# Variants of a minibinder against a mannose transporter IIB subunit

The target was the PTS system mannose-specific transporter subunit IIB from Bacillota.

Target sequence: MIILTRVDHRLLHGQVAFSWTQAIGADCILIANDDVPKNEIRKTTIKLAKPQGVKLVIKSIQDSISALQSGVTDKYKLFIVVESIKDAYALAKACPEIKHINLGGIKAKEGTRSLGKAVNVLREEEELLKQLLAEQVEVEIRQVPADKKVAAKEVL

Starting binder sequence: SKLVDEMYNWTKDPLEGFVKENSEKFIKAFFRRLIKQLLKYEGKKASEKEIQEMVEELYSKFTN

All structures and binding effects described here were computed rather than measured.

(1) The first variant carried L38F. Binder Leu38, in helix 2, lay against target Glu40, Ile41 and Thr44. The predicted effect was lower affinity than the starting design, which remained the running best. No reliable complex emerged; an aromatic ring may have fitted this surface less well than leucine.

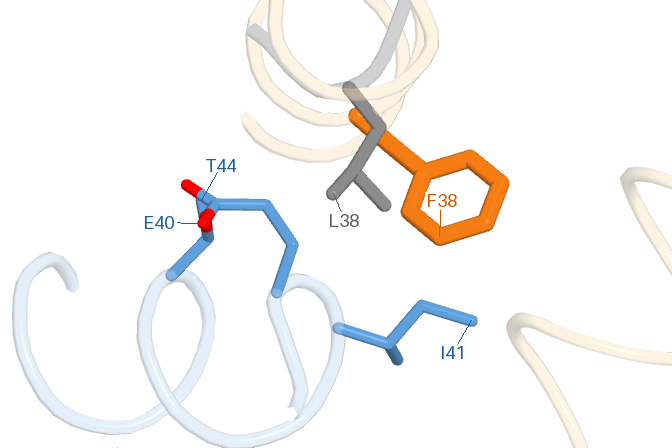
L38F overlaid on the earlier pose, with the old side chain gray, the new one orange, and target Glu40, Ile41 and Thr44 blue. Here and below, any dashes link polar atoms that lie close in one sampled model; the text follows the consensus of the predictions, so the two can differ.

(2) F30A removed a helix 2 ring that touched target Leu48. Predicted binding was essentially unmoved, and the mutation was not kept. Ala30 still met Leu48, but the binder shifted, its Asp13 trading a salt bridge with target Lys107 for one with Arg10. The rearrangement may have compensated for the missing ring.

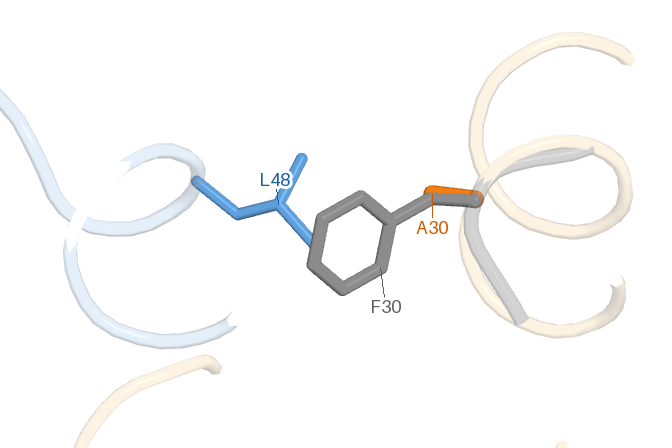
F30A beside target Leu48, with the old binder overlaid on the new pose.

(3) W10R replaced the helix 1 tryptophan resting on target Ile41 and Arg42. Put simply, the binder was predicted to hold less tightly. Its placement was uncertain, but a positive charge near target Arg42 could have been repulsive.

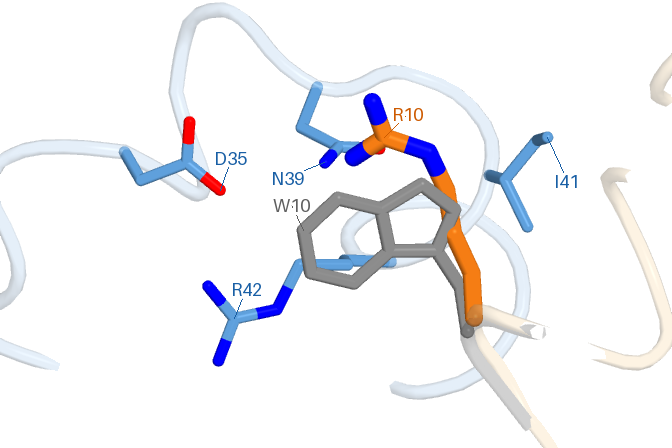
W10R on the earlier pose, with target Asp35, Asn39, Ile41 and Arg42.

(4) M7V altered another helix 1 contact with target Ile41. The mutant looked like a step backward in the predictions and gave no dependable pose. Valine, shorter and less suited to helices than methionine, perhaps failed to reach the isoleucine.

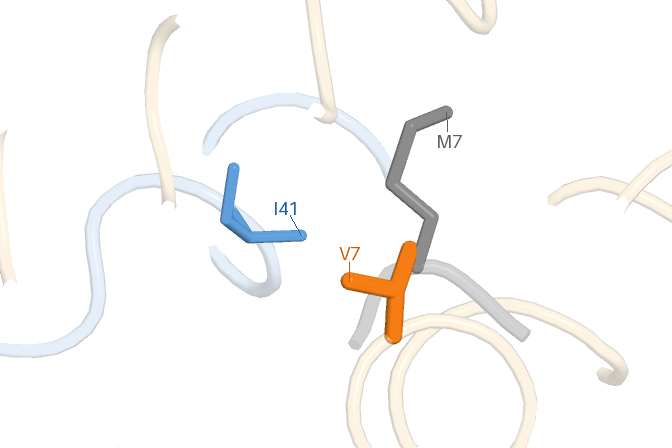
M7V beside target Ile41.

(5) D13E and L38Y were made together. Binder Asp13, in helix 1, formed a salt bridge with target Lys107, while Leu38 touched target Glu40, Ile41 and Thr44. Modeling suggested that the pair loosened binding relative to the running best. The geometry was unresolved, and this variant could not separate the longer acid's effect from the bulkier ring's.

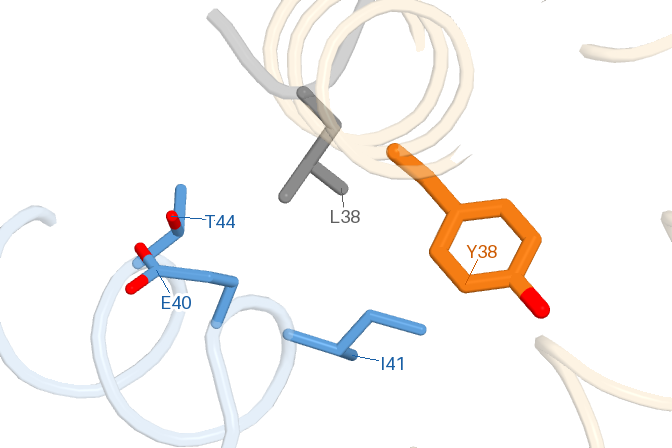
L38Y with target Glu40, Ile41 and Thr44.

(6) E6R changed a helix 1 glutamate that grazed target Ile41, and the accompanying L38P changed the leucine against target Glu40, Ile41 and Thr44. Together they produced looser predicted binding than the running best, without a trustworthy pose. Proline could have disrupted helix 2, although neither mutation was tested alone.

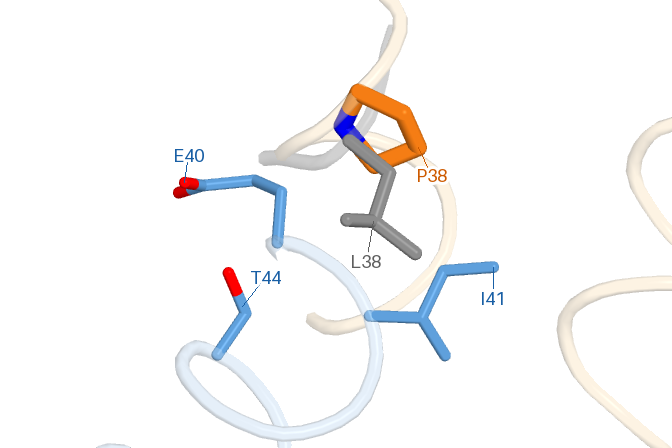
L38P on the earlier pose, with target Glu40, Ile41 and Thr44.

(7) F30L exchanged the binder ring touching target Leu48 for a branched side chain. The computed result was lower affinity, and the binder could not be placed reliably. Because the smaller alanine had been tolerated, lost bulk alone did not explain this.

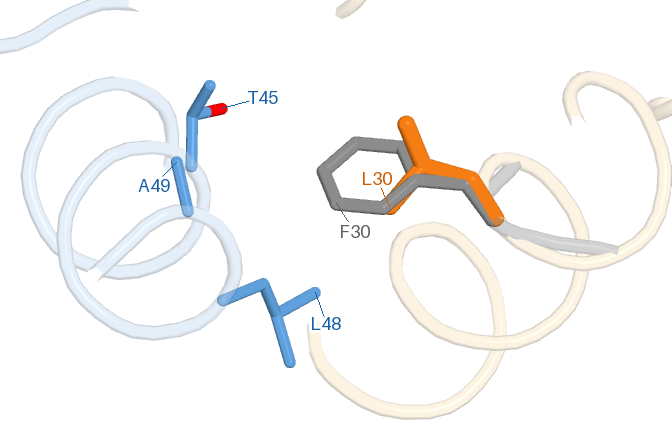
F30L on the earlier pose, with target Thr45, Leu48 and Ala49.

(8) W10T put a small polar residue where tryptophan had met target Ile41 and Arg42. It pushed predicted binding sharply upward and became the running best. Thr10 kept both contacts, while target Thr45 now touched binder Phe30 instead of Thr11. A compact, uncharged side chain may have let the helices settle better, though these modest contact changes hardly explained so large a gain.

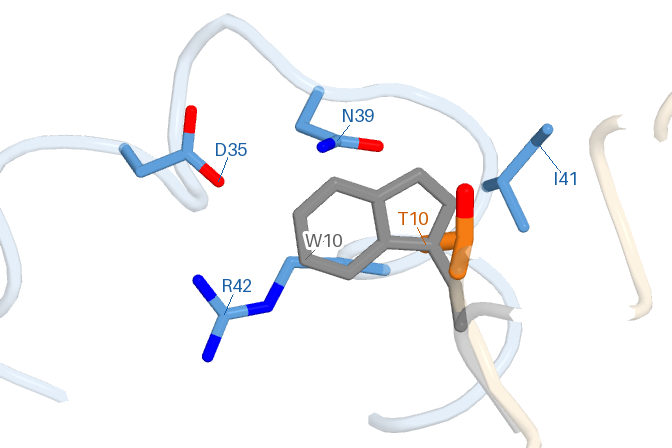
W10T with target Asp35, Asn39, Ile41 and Arg42.

(9) L15Q replaced the helix 1 leucine lying against target Thr45. In short, the binder was expected to hold far less tightly. No clear pose was obtained; the polar amide probably substituted poorly for nonpolar packing against threonine.

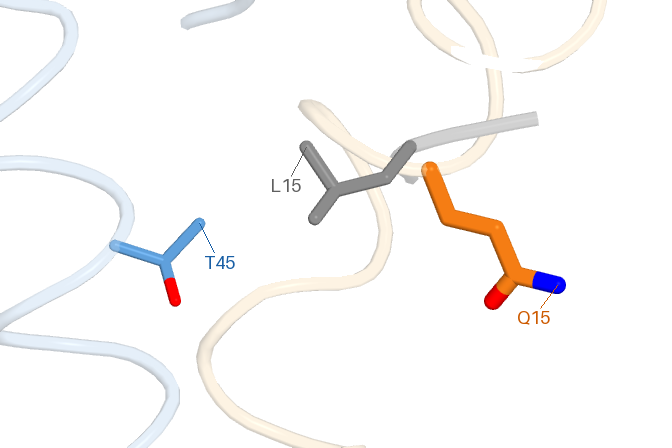
L15Q on the earlier pose, beside target Thr45.

(10) L38Y, now alone, replaced the leucine touching target Glu40, Ile41 and Thr44. In the predictions, this mutant looked like a large step backward. Tyr38 retained Glu40 and Ile41 but lost Thr44, and binder Phe30 lost target Thr45. As with phenylalanine, the ring seemed a poor match for a site that suited leucine.

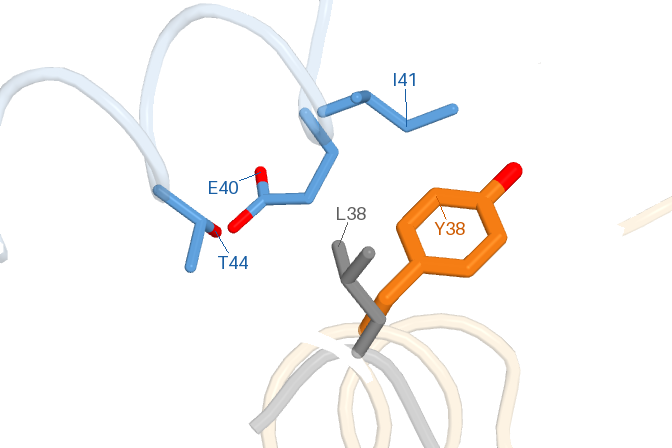
L38Y beside target Glu40, Ile41 and Thr44.

(11) E21Q neutralized a helix 1 glutamate with no persistent target contact. The modeled complex suggested about the same binding, so Glu21 stayed. Gln21 likewise found no steady partner, which probably explained the indifference, although target Thr45 switched from binder Phe30 back to Thr11.

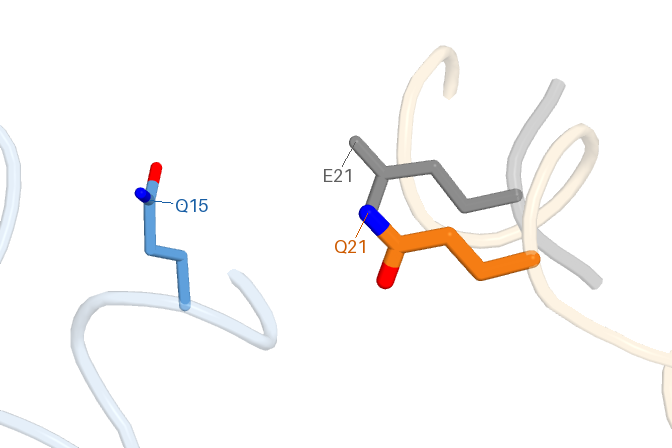
E21Q near target Gln15.

(12) Q37A shortened the helix 2 glutamine resting on target Thr44. It produced predicted binding comparable to the running best and was set aside. Ala37 only brushed Thr44, implying that the glutamine's contact contributed little.

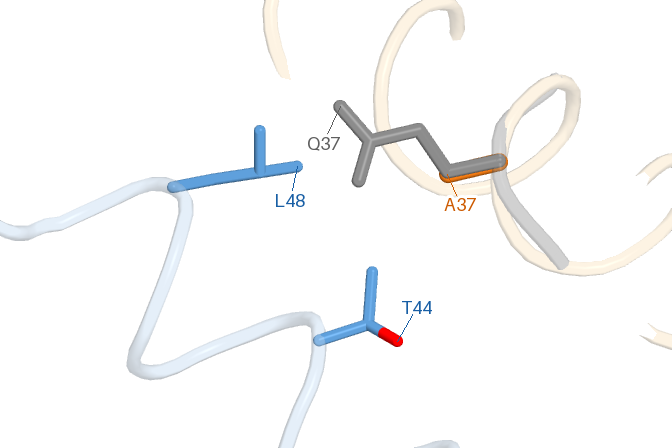
Q37A with target Thr44 and Leu48.

(13) L34R introduced a charge where a helix 2 leucine spanned target Thr44 and Leu48. The predicted consequence was much lower affinity, with no credible pose. Arginine presumably could not reproduce the hydrophobic packing, and burying its charge would have been costly.

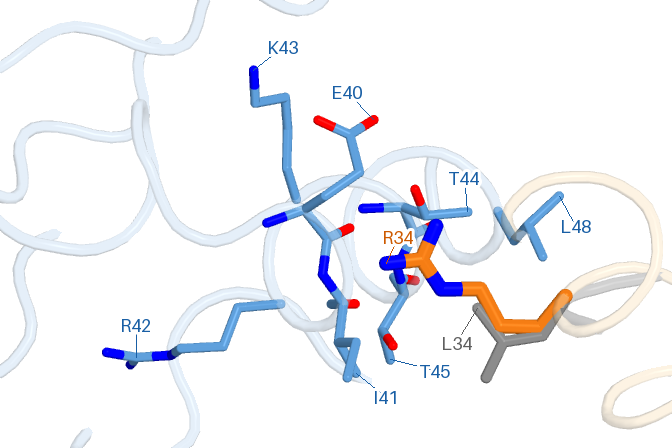
L34R on the earlier pose, with target Glu40 through Thr45 and Leu48.

(14) S1D changed the binder's first residue, in a loop without lasting target contact. Computed binding barely moved, and Ser1 was retained. Asp1 also made no stable contact, and was probably too remote to matter.

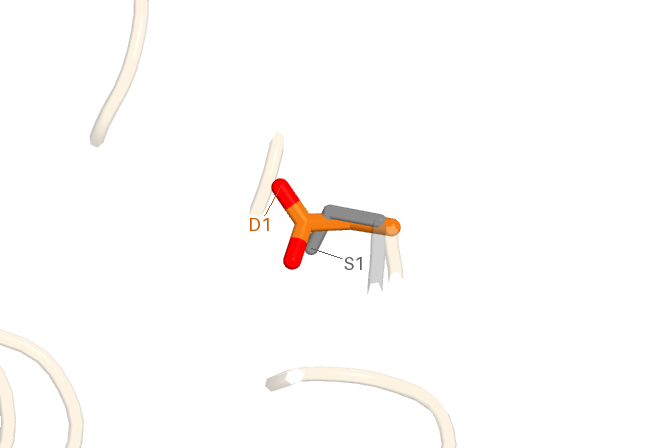
S1D, with no target residue close enough to draw.

(15) E6D shortened binder Glu6, which in the running best lay against target Ile41. The variant was predicted to hold much as before and was not adopted. Asp6 only grazed Ile41, while binder Thr11 regained target Thr45; the weakened contact was apparently minor or compensated.

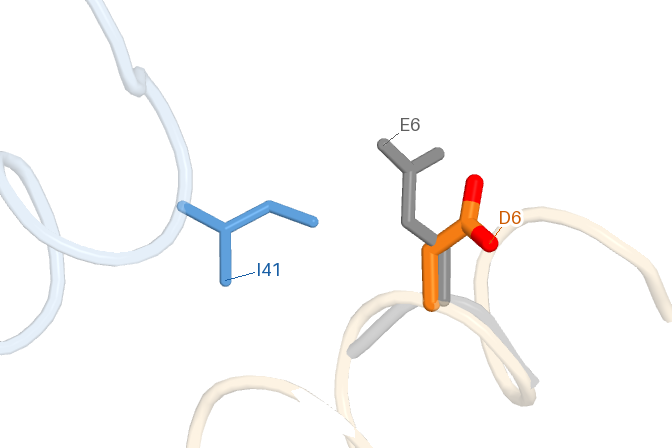
E6D beside target Ile41.

(16) E16Q removed the helix 1 charge that paired with target Arg10. The mutant looked neutral in the predictions and was not carried forward. Gln16 had no steady partner, but binder Glu21 gained a hydrogen bond to target Gln15, and target Thr45 again exchanged binder Phe30 for Thr11. The salt bridge seemed either dispensable or offset by these changes.

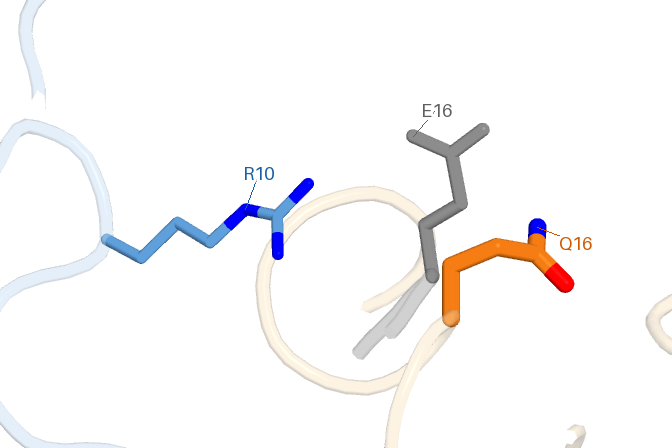
E16Q beside target Arg10.

(17) P14M replaced a helix 1 proline that touched Arg10 in a target loop. The modeled complex suggested tighter binding, making this the running best. Met14 lay instead against Arg42, Thr45 and Ile46 of the target helix. Its long, flexible side chain probably extended the nonpolar packing, and removing proline may also have steadied helix 1.

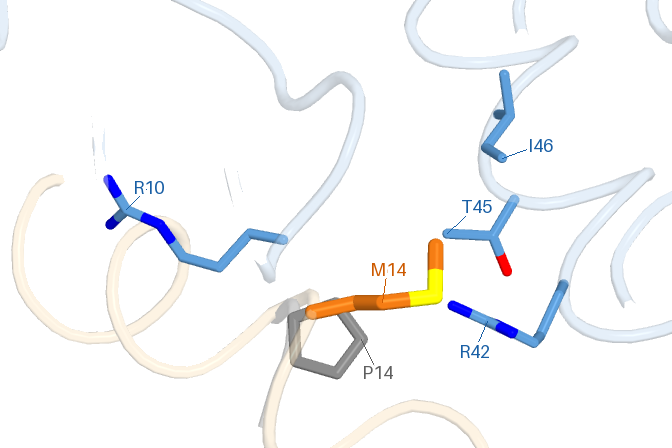
P14M with target Arg10, Arg42, Thr45 and Ile46.

(18) M7R substituted arginine for the binder methionine against target Ile41. Compared with the running best, it produced far looser predicted binding and no well-defined complex. Taken with the valine result, this suggested that the position needed both reach and nonpolar character.

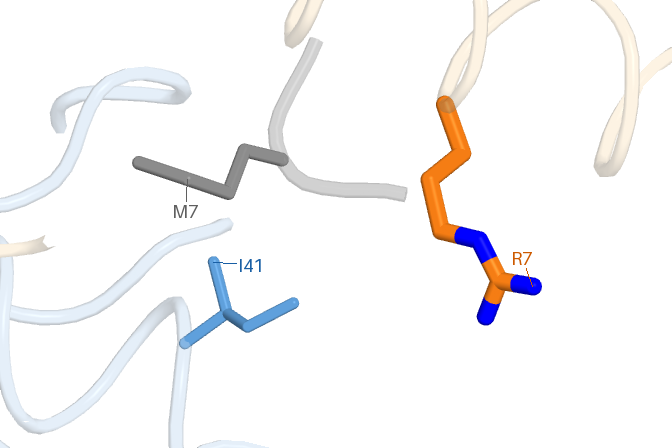
M7R on the earlier pose, beside target Ile41.

(19) G17D was combined with Q37A. Binder Gly17, in helix 1, scarcely reached target Arg10, while Gln37 rested on target Thr44. The predicted effect was higher affinity, and both mutations were kept. Asp17 lay against Arg10 and formed a salt bridge with it, whereas Ala37 only skimmed Thr44. Since Q37A alone had been neutral, albeit in an earlier design, the new charge pair was the likelier cause.

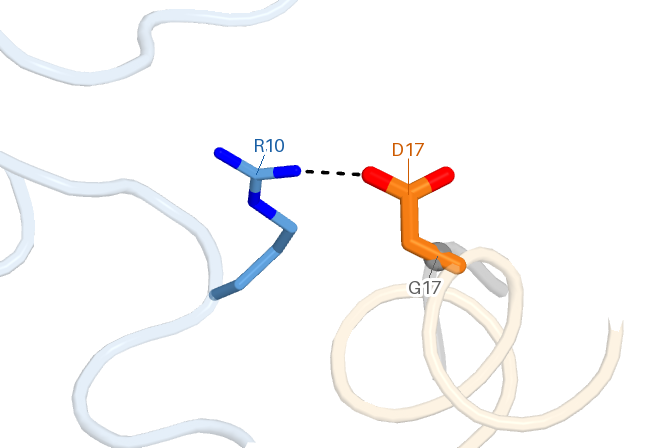
G17D beside target Arg10.

The best design overall carried W10T, P14M, G17D and Q37A. It ranked far above the start in predicted binding, and its interface was modeled with confidence.

Final binder sequence: SKLVDEMYNTTKDMLEDFVKENSEKFIKAFFRRLIKALLKYEGKKASEKEIQEMVEELYSKFTN

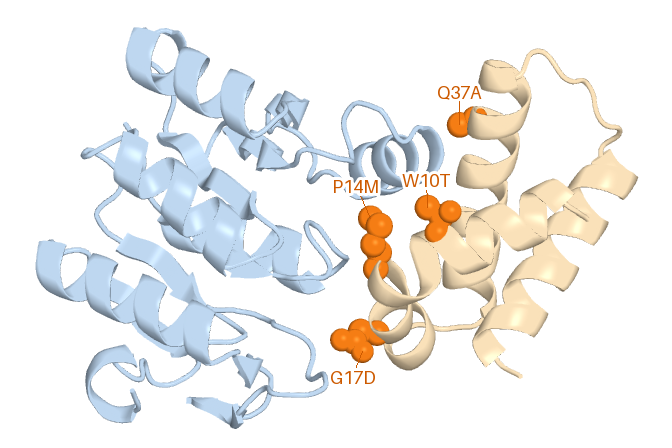
The final complex, with the target pale blue, the binder pale orange and the side chains differing from the start as orange spheres.

Against this target, the predictions favored largely nonpolar coverage of the helical surface from Glu40 to Leu48. Binder helix 2 supplied Leu34 and Leu38, flanked by Phe30, Arg33 and Tyr41. Helix 1 did best with a compact threonine at position 10, methionine at 14 and leucine at 15. Methionine also remained preferred at position 7, although it was not among the final model's main contacts. Acidic binder residues complemented the target's basic loop residues, with Asp13 meeting Lys107 and Asp17 meeting Arg10. Binder positions 1, 6, 16, 21 and 37 tolerated the single mutations tried.

The predictions disfavored arginine at binder positions 7, 10 and 34, valine at 7, glutamine at 15, leucine at 30 and aromatic rings at 38. Proline at 38 was also suspect, though tested only in a pair. In general, they rewarded uncharged side chains of fitting shape at the center of the interface and complementary charges at its edge.